# Designing a minibinder against pseudoazurin

The target is pseudoazurin from Alphaproteobacteria: MFKTVMVAAAFALTAGVTGAETIEIQMMNRGEVGAMVFEPAFVKANPGDVIRFLPTDKGHNVESIKGMLPEGVEAFKTGFDKEFELTVGEAGVYGIKCTPHYAMGMVALVQVGEPVNLADANEVKHKGKAKSRMADLIAQIE

The starting binder is: QSEEAMLEEELSDVATPEDLRWLRNLIRRIRRTGGRDPSDLTILELYIEYFRENGVLDVAIRYFAQ

Every structure and binding outcome here is predicted by computer rather than measured.

## 1. E53P

The binder's E53, in helix 3, forms a salt bridge with target K129. What does E53P do to binding?

It greatly weakens predicted binding, so the starting design remains the parent sequence. P53 has no steady partner, and binder W22 loses contact with target T99, while binder E18 is no longer close to target E63. Proline lacks the backbone NH that a helix uses for hydrogen bonding, so it may disturb helix 3 as well as removing the salt bridge.

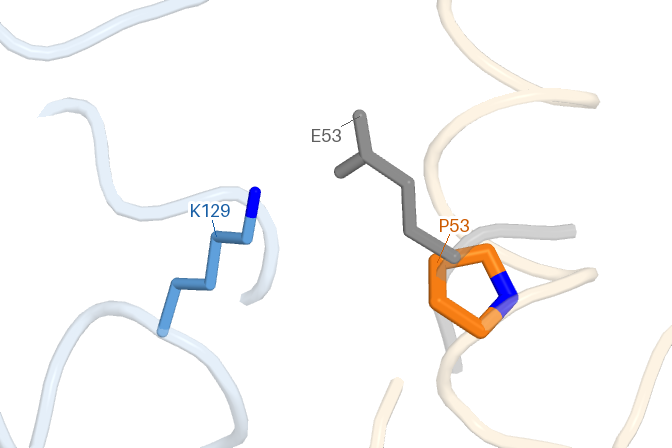
E53P beside target K129, with the old side chain in gray, the new one in orange and the target in blue. The close-ups each come from a single predicted structure, whose polar contacts are dashed; only those that persist from model to model count as bonds in the text.

## 2. Y47R

Binder Y47, in helix 3, hydrogen-bonds to the backbone of target P100 and rests against target H101 and M104. Is Y47R likely to strengthen binding?

Yes, the prediction improves, and this mutant becomes the parent sequence. R47 keeps the P100 bond and the M104 contact but gives up H101, and binder W22 loses target T99. No added contact explains the gain. Perhaps a flexible, positively charged donor suits the backbone carbonyl better than a rigid phenol does.

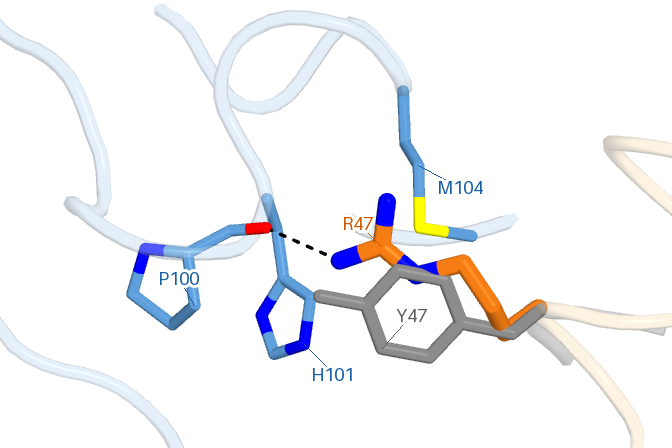
Y47R with target P100, H101 and M104.

## 3. L46P

Binder L46, in helix 3, nestles against target N29, A35 and M36. Would ordering L46P give me a better binder than I have now?

No, a far worse one is predicted. The mutant cannot be placed reliably on the target, so its contacts are unknown. Proline probably both distorts the helix and removes much of a useful hydrophobic surface.

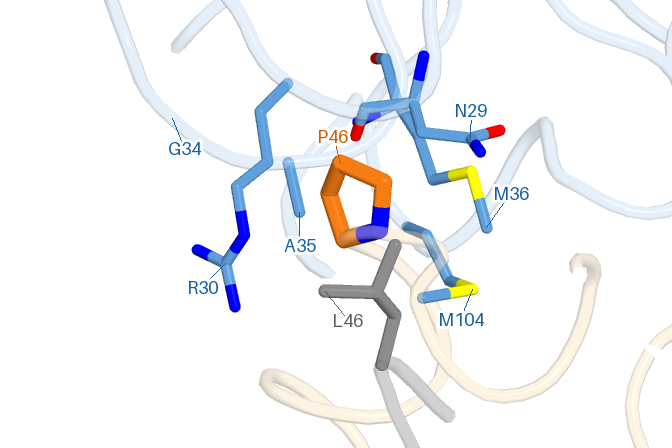
L46P laid onto the parent sequence's pose, with target N29, R30, G34, A35, M36 and M104.

## 4. Y50A

Binder Y50, in helix 3, lies against target A103 and M104 and hydrogen-bonds to the A103 backbone. What does Y50A do to binding?

It sharply weakens modelled binding. A50 only grazes M104. Elsewhere, binder D19 gains contact with target P100, and binder S12 loses its hydrogen bond to target K127. The likely cause is that a methyl group can neither cover this nonpolar patch nor supply the hydroxyl's bond.

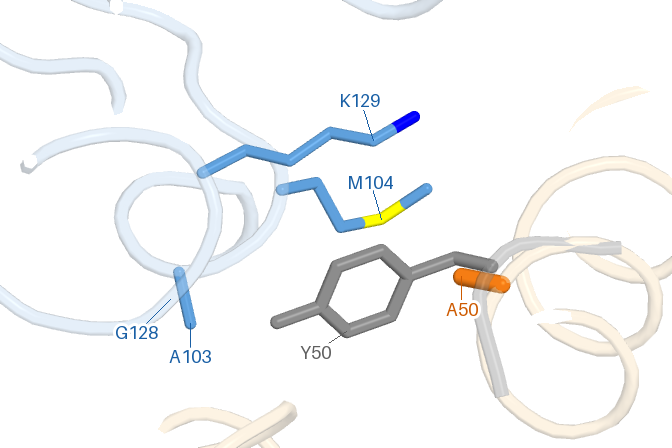
Y50A with target A103, M104, G128 and K129.

## 5. E49Y

Binder E49, in helix 3, makes a salt bridge with target R30. Is E49Y likely to strengthen binding?

No, it is expected to weaken it severely. Y49 finds no lasting contact with the target. The replacement trades a negative charge near an arginine for a bulky neutral ring, and either the lost charge or the added bulk could be responsible.

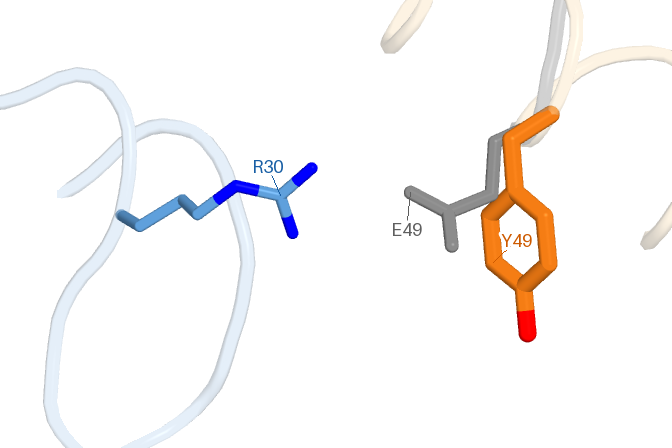
E49Y with target R30.

## 6. R47K

Binder R47, in helix 3, donates a hydrogen bond to the backbone of target P100 and leans on target M104. Would ordering R47K give me a better binder?

No, the prediction is for a roughly equivalent one, and the parent sequence keeps arginine. K47 makes the same contacts. This suggests that a long side chain with a positive, hydrogen-donating tip is enough, with no special need for arginine's guanidinium group.

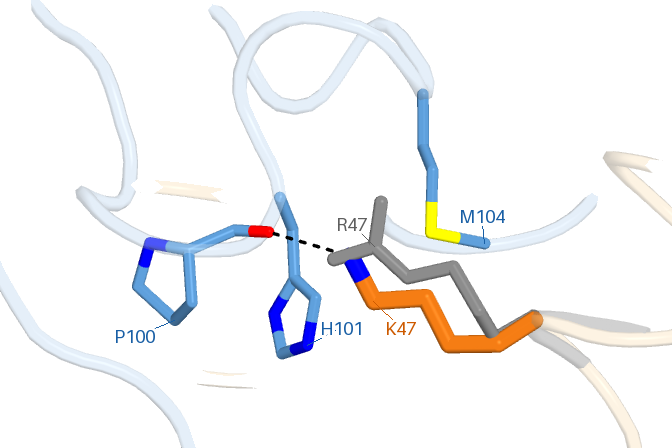
R47K with target P100, H101 and M104.

## 7. I43V

Binder I43, in helix 3, sits against target M36 and H101. What does I43V do to binding?

It weakens computed binding. V43 makes only glancing contact with target N29, M36, K58 and H101. Valine is branched and hydrophobic like isoleucine but one carbon smaller, so it probably falls short of a snug fit.

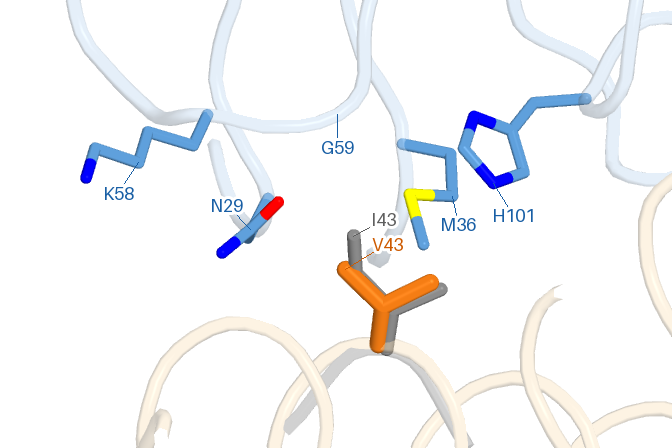
I43V with target N29, M36, K58, G59 and H101.

## 8. I43G

The parent sequence still has I43 against target M36 and H101. Is I43G likely to strengthen binding?

No, predicted binding falls a long way. G43 merely brushes target N29 and M36. The loss is larger than with valine, which fits a need to fill this space, and glycine's flexibility may also loosen helix 3.

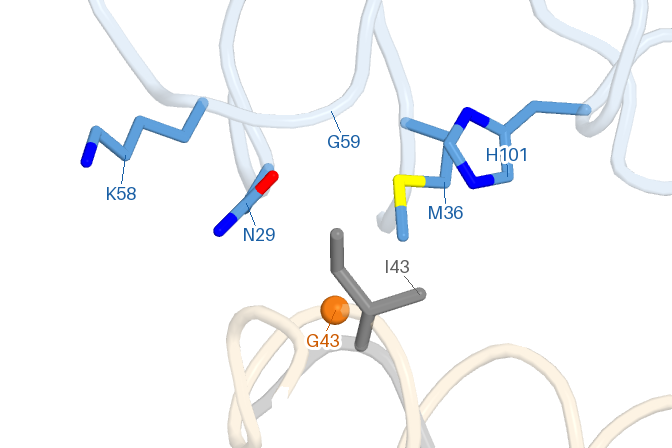
I43G with target N29, M36, K58, G59 and H101.

## 9. Y50M

In helix 3, binder Y50 covers target A103 and M104 and bonds to the A103 backbone. Would ordering Y50M improve on the binder I have now?

No, expect a much worse binder. M50 still meets both residues, and binder T42 gains contact with target N29, but the hydrogen bond is gone. Hydrophobic contact alone seems insufficient. Both alanine and methionine remove the ring and the hydroxyl together, so neither shows which matters more.

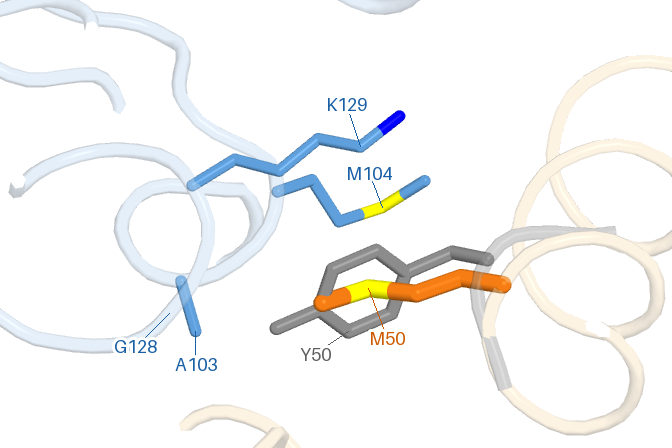
Y50M with target A103, M104, G128 and K129.

## 10. E53D

Binder E53, in helix 3, pairs with the positive charge of target K129. What does E53D do to binding?

Nothing notable; predicted binding holds steady, and E53 stays. The shorter D53 makes no steady contact with the target, so the salt bridge appears dispensable. Proline's large penalty here more likely came from its effect on the backbone, or from losing the negative charge altogether.

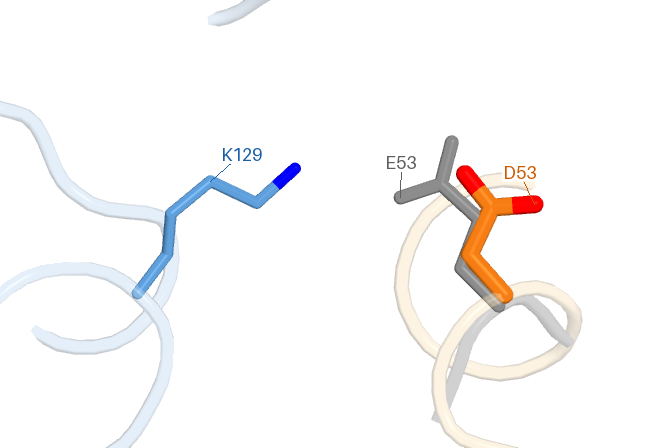
E53D with target K129.

## 11. L46Q

Binder L46 reaches from helix 3 to target N29, A35 and M36. Is L46Q likely to strengthen binding?

No, it is predicted to weaken it drastically, and no dependable bound arrangement emerges. Glutamine is usually comfortable in a helix, so helix disruption is an unlikely explanation for both this mutant and L46P. The simpler inference is that A35 and M36 need a sizeable nonpolar partner.

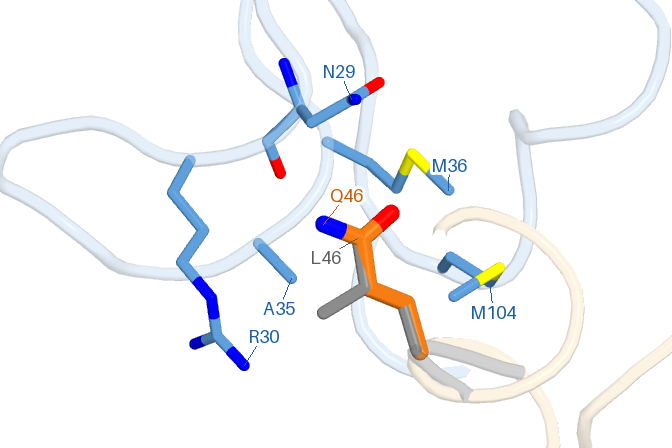
L46Q overlaid on the parent sequence's pose, with target N29, R30, A35, M36 and M104.

## 12. W22Y

Binder W22, in helix 2, presses against target F80 and P100. Would ordering W22Y give me a better binder than I have now?

Yes, a better binder is predicted, and Y22 joins R47 in the parent sequence. Tyrosine keeps both contacts and restores the one with target T99. Its smaller ring may settle more easily into this site while still offering an aromatic face to the phenylalanine and proline.

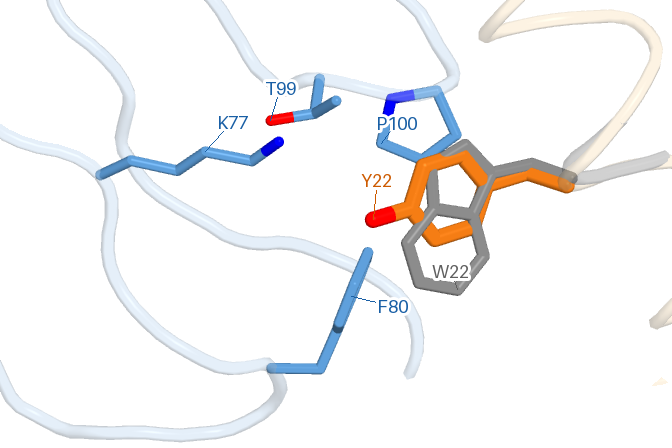
W22Y with target K77, F80, T99 and P100.

## 13. E49D

Binder E49, in helix 3, forms an ion pair with target R30. What does E49D do to binding?

Very little; modelled binding is about the same, and E49 is retained. D49 loses the salt bridge and has no other stable contact. Tyrosine also lost that bridge and fared far worse, so a negative charge near R30, or simply a less bulky residue, may matter more than direct pairing.

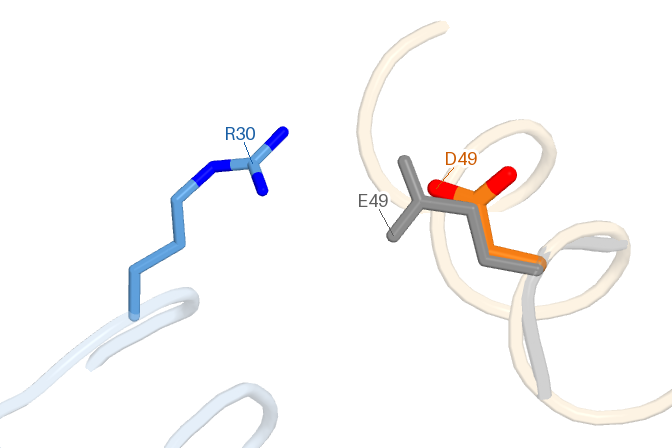
E49D with target R30.

## 14. D19E

Binder D19, in helix 2, only skims the target stretch from T99 to A103. Is D19E likely to strengthen binding?

Yes, stronger binding is predicted, and E19 is carried into the parent sequence. It fits against target P100, Y102 and A103 and hydrogen-bonds to the A103 backbone. The charge is unchanged, so the gain probably comes from the extra methylene, which brings the carboxylate within reach of the backbone.

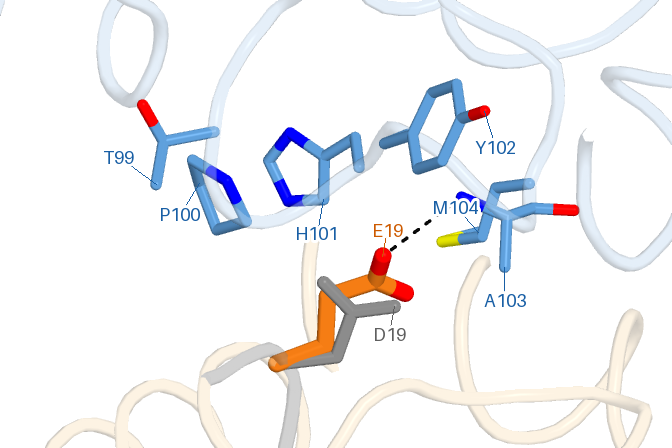
D19E with target T99, P100, H101, Y102, A103 and M104.

## 15. I43W

In the current parent sequence, I43 of helix 3 rests on target M36. Would ordering I43W give me a better binder?

No, a comparable one is expected, so I43 stays. W43 hydrogen-bonds to target N29 and the backbone of target K58, and lies along K58 and its neighbor G59. It gives up M36, however, and binder S39 loses its contact with K58. These gains and losses may cancel. The position seems to tolerate extra bulk better than trimming.

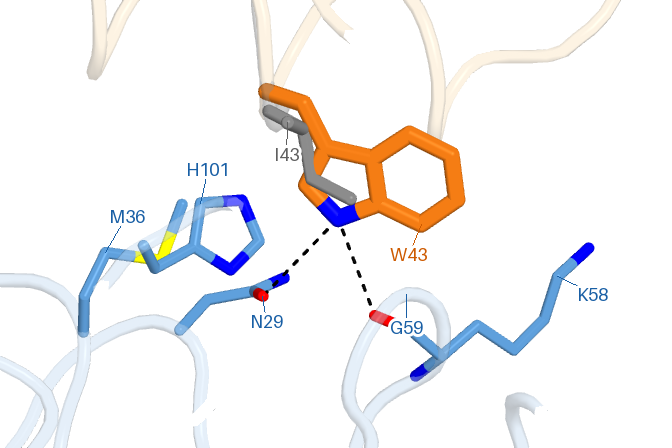
I43W with target N29, M36, K58, G59 and H101.

## 16. A15F

Binder A15, in the loop between helices 1 and 2, has only faint contact with target A103 and K127. What does A15F do to binding?

It weakens predicted binding. F15 engages those residues no more closely, although binder E19 gains a hydrogen bond to the backbone of target Y102. The contacts do not explain the decline; possibly the loop accommodates a large ring poorly.

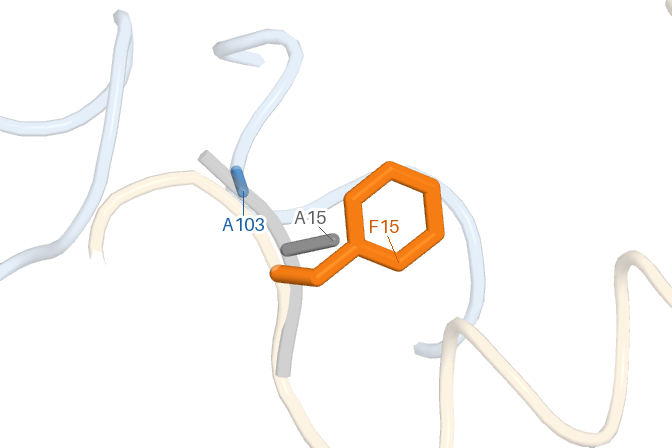
A15F with target A103.

## 17. E19H

Binder E19, in helix 2, contacts target P100, Y102 and A103 and bonds to the A103 backbone. Is E19H likely to strengthen binding?

No, computed binding is much weaker. H19 exchanges all those contacts for one with target M104. Binder R47 gains a hydrogen bond to target H101, while binder E18 loses both its salt bridge with target K77 and its proximity to the like-charged target E63. Histidine probably cannot reproduce glutamate's reach and charge, and it may shift this part of helix 2.

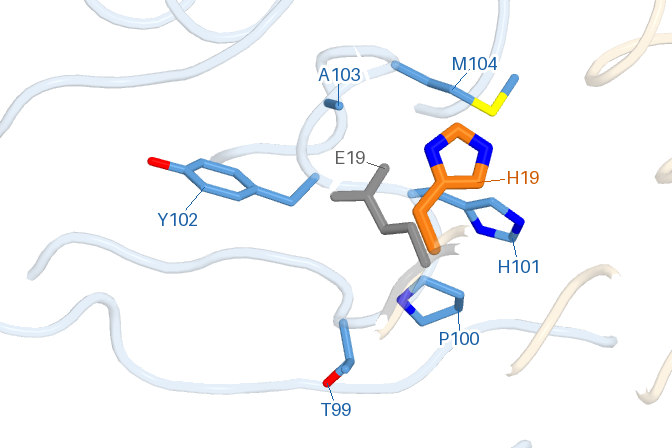
E19H with target T99, P100, H101, Y102, A103 and M104.

## Which design comes out best?

The best design carries Y47R, W22Y and D19E. It is predicted to bind far better than the start, and its interface is modelled with confidence.

Its sequence is: QSEEAMLEEELSDVATPEELRYLRNLIRRIRRTGGRDPSDLTILELRIEYFRENGVLDVAIRYFAQ

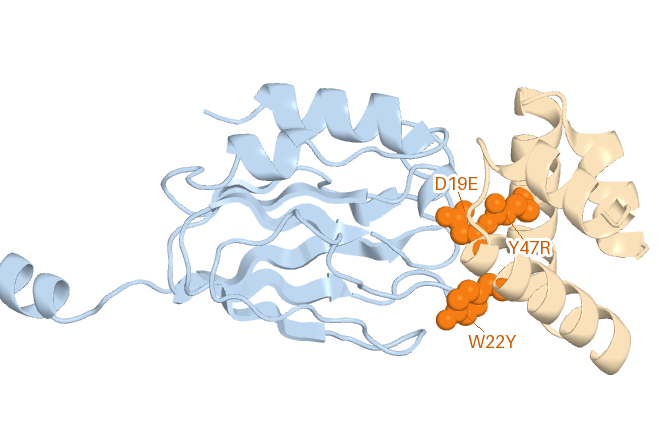
The final complex, with the target in pale blue, the binder in pale orange and the changed side chains E19, Y22 and R47 as orange spheres.

## What does this target want from a binder?

The predictions favor a binder that meets the target's T99 to M104 stretch with close packing and hydrogen bonds to its backbone. On binder helix 2, that means glutamate at 19, long enough to reach target A103, and tyrosine at 22, against target F80, T99 and P100. On helix 3, it means arginine or lysine at 47 for the target's P100 backbone, and tyrosine at 50 for its A103 and M104.

Around target M36, they favor leucine at binder position 46 and a substantial side chain at 43, where isoleucine and tryptophan do about equally well. Either acidic residue serves at binder positions 49 and 53, even without a steady salt bridge to target R30 or K129.

In the binder, the predictions argue against proline in helix 3, a smaller residue at 43, polar glutamine at 46 and giving up tyrosine at 50. They also disfavor tyrosine at 49, histidine at 19 and phenylalanine at 15.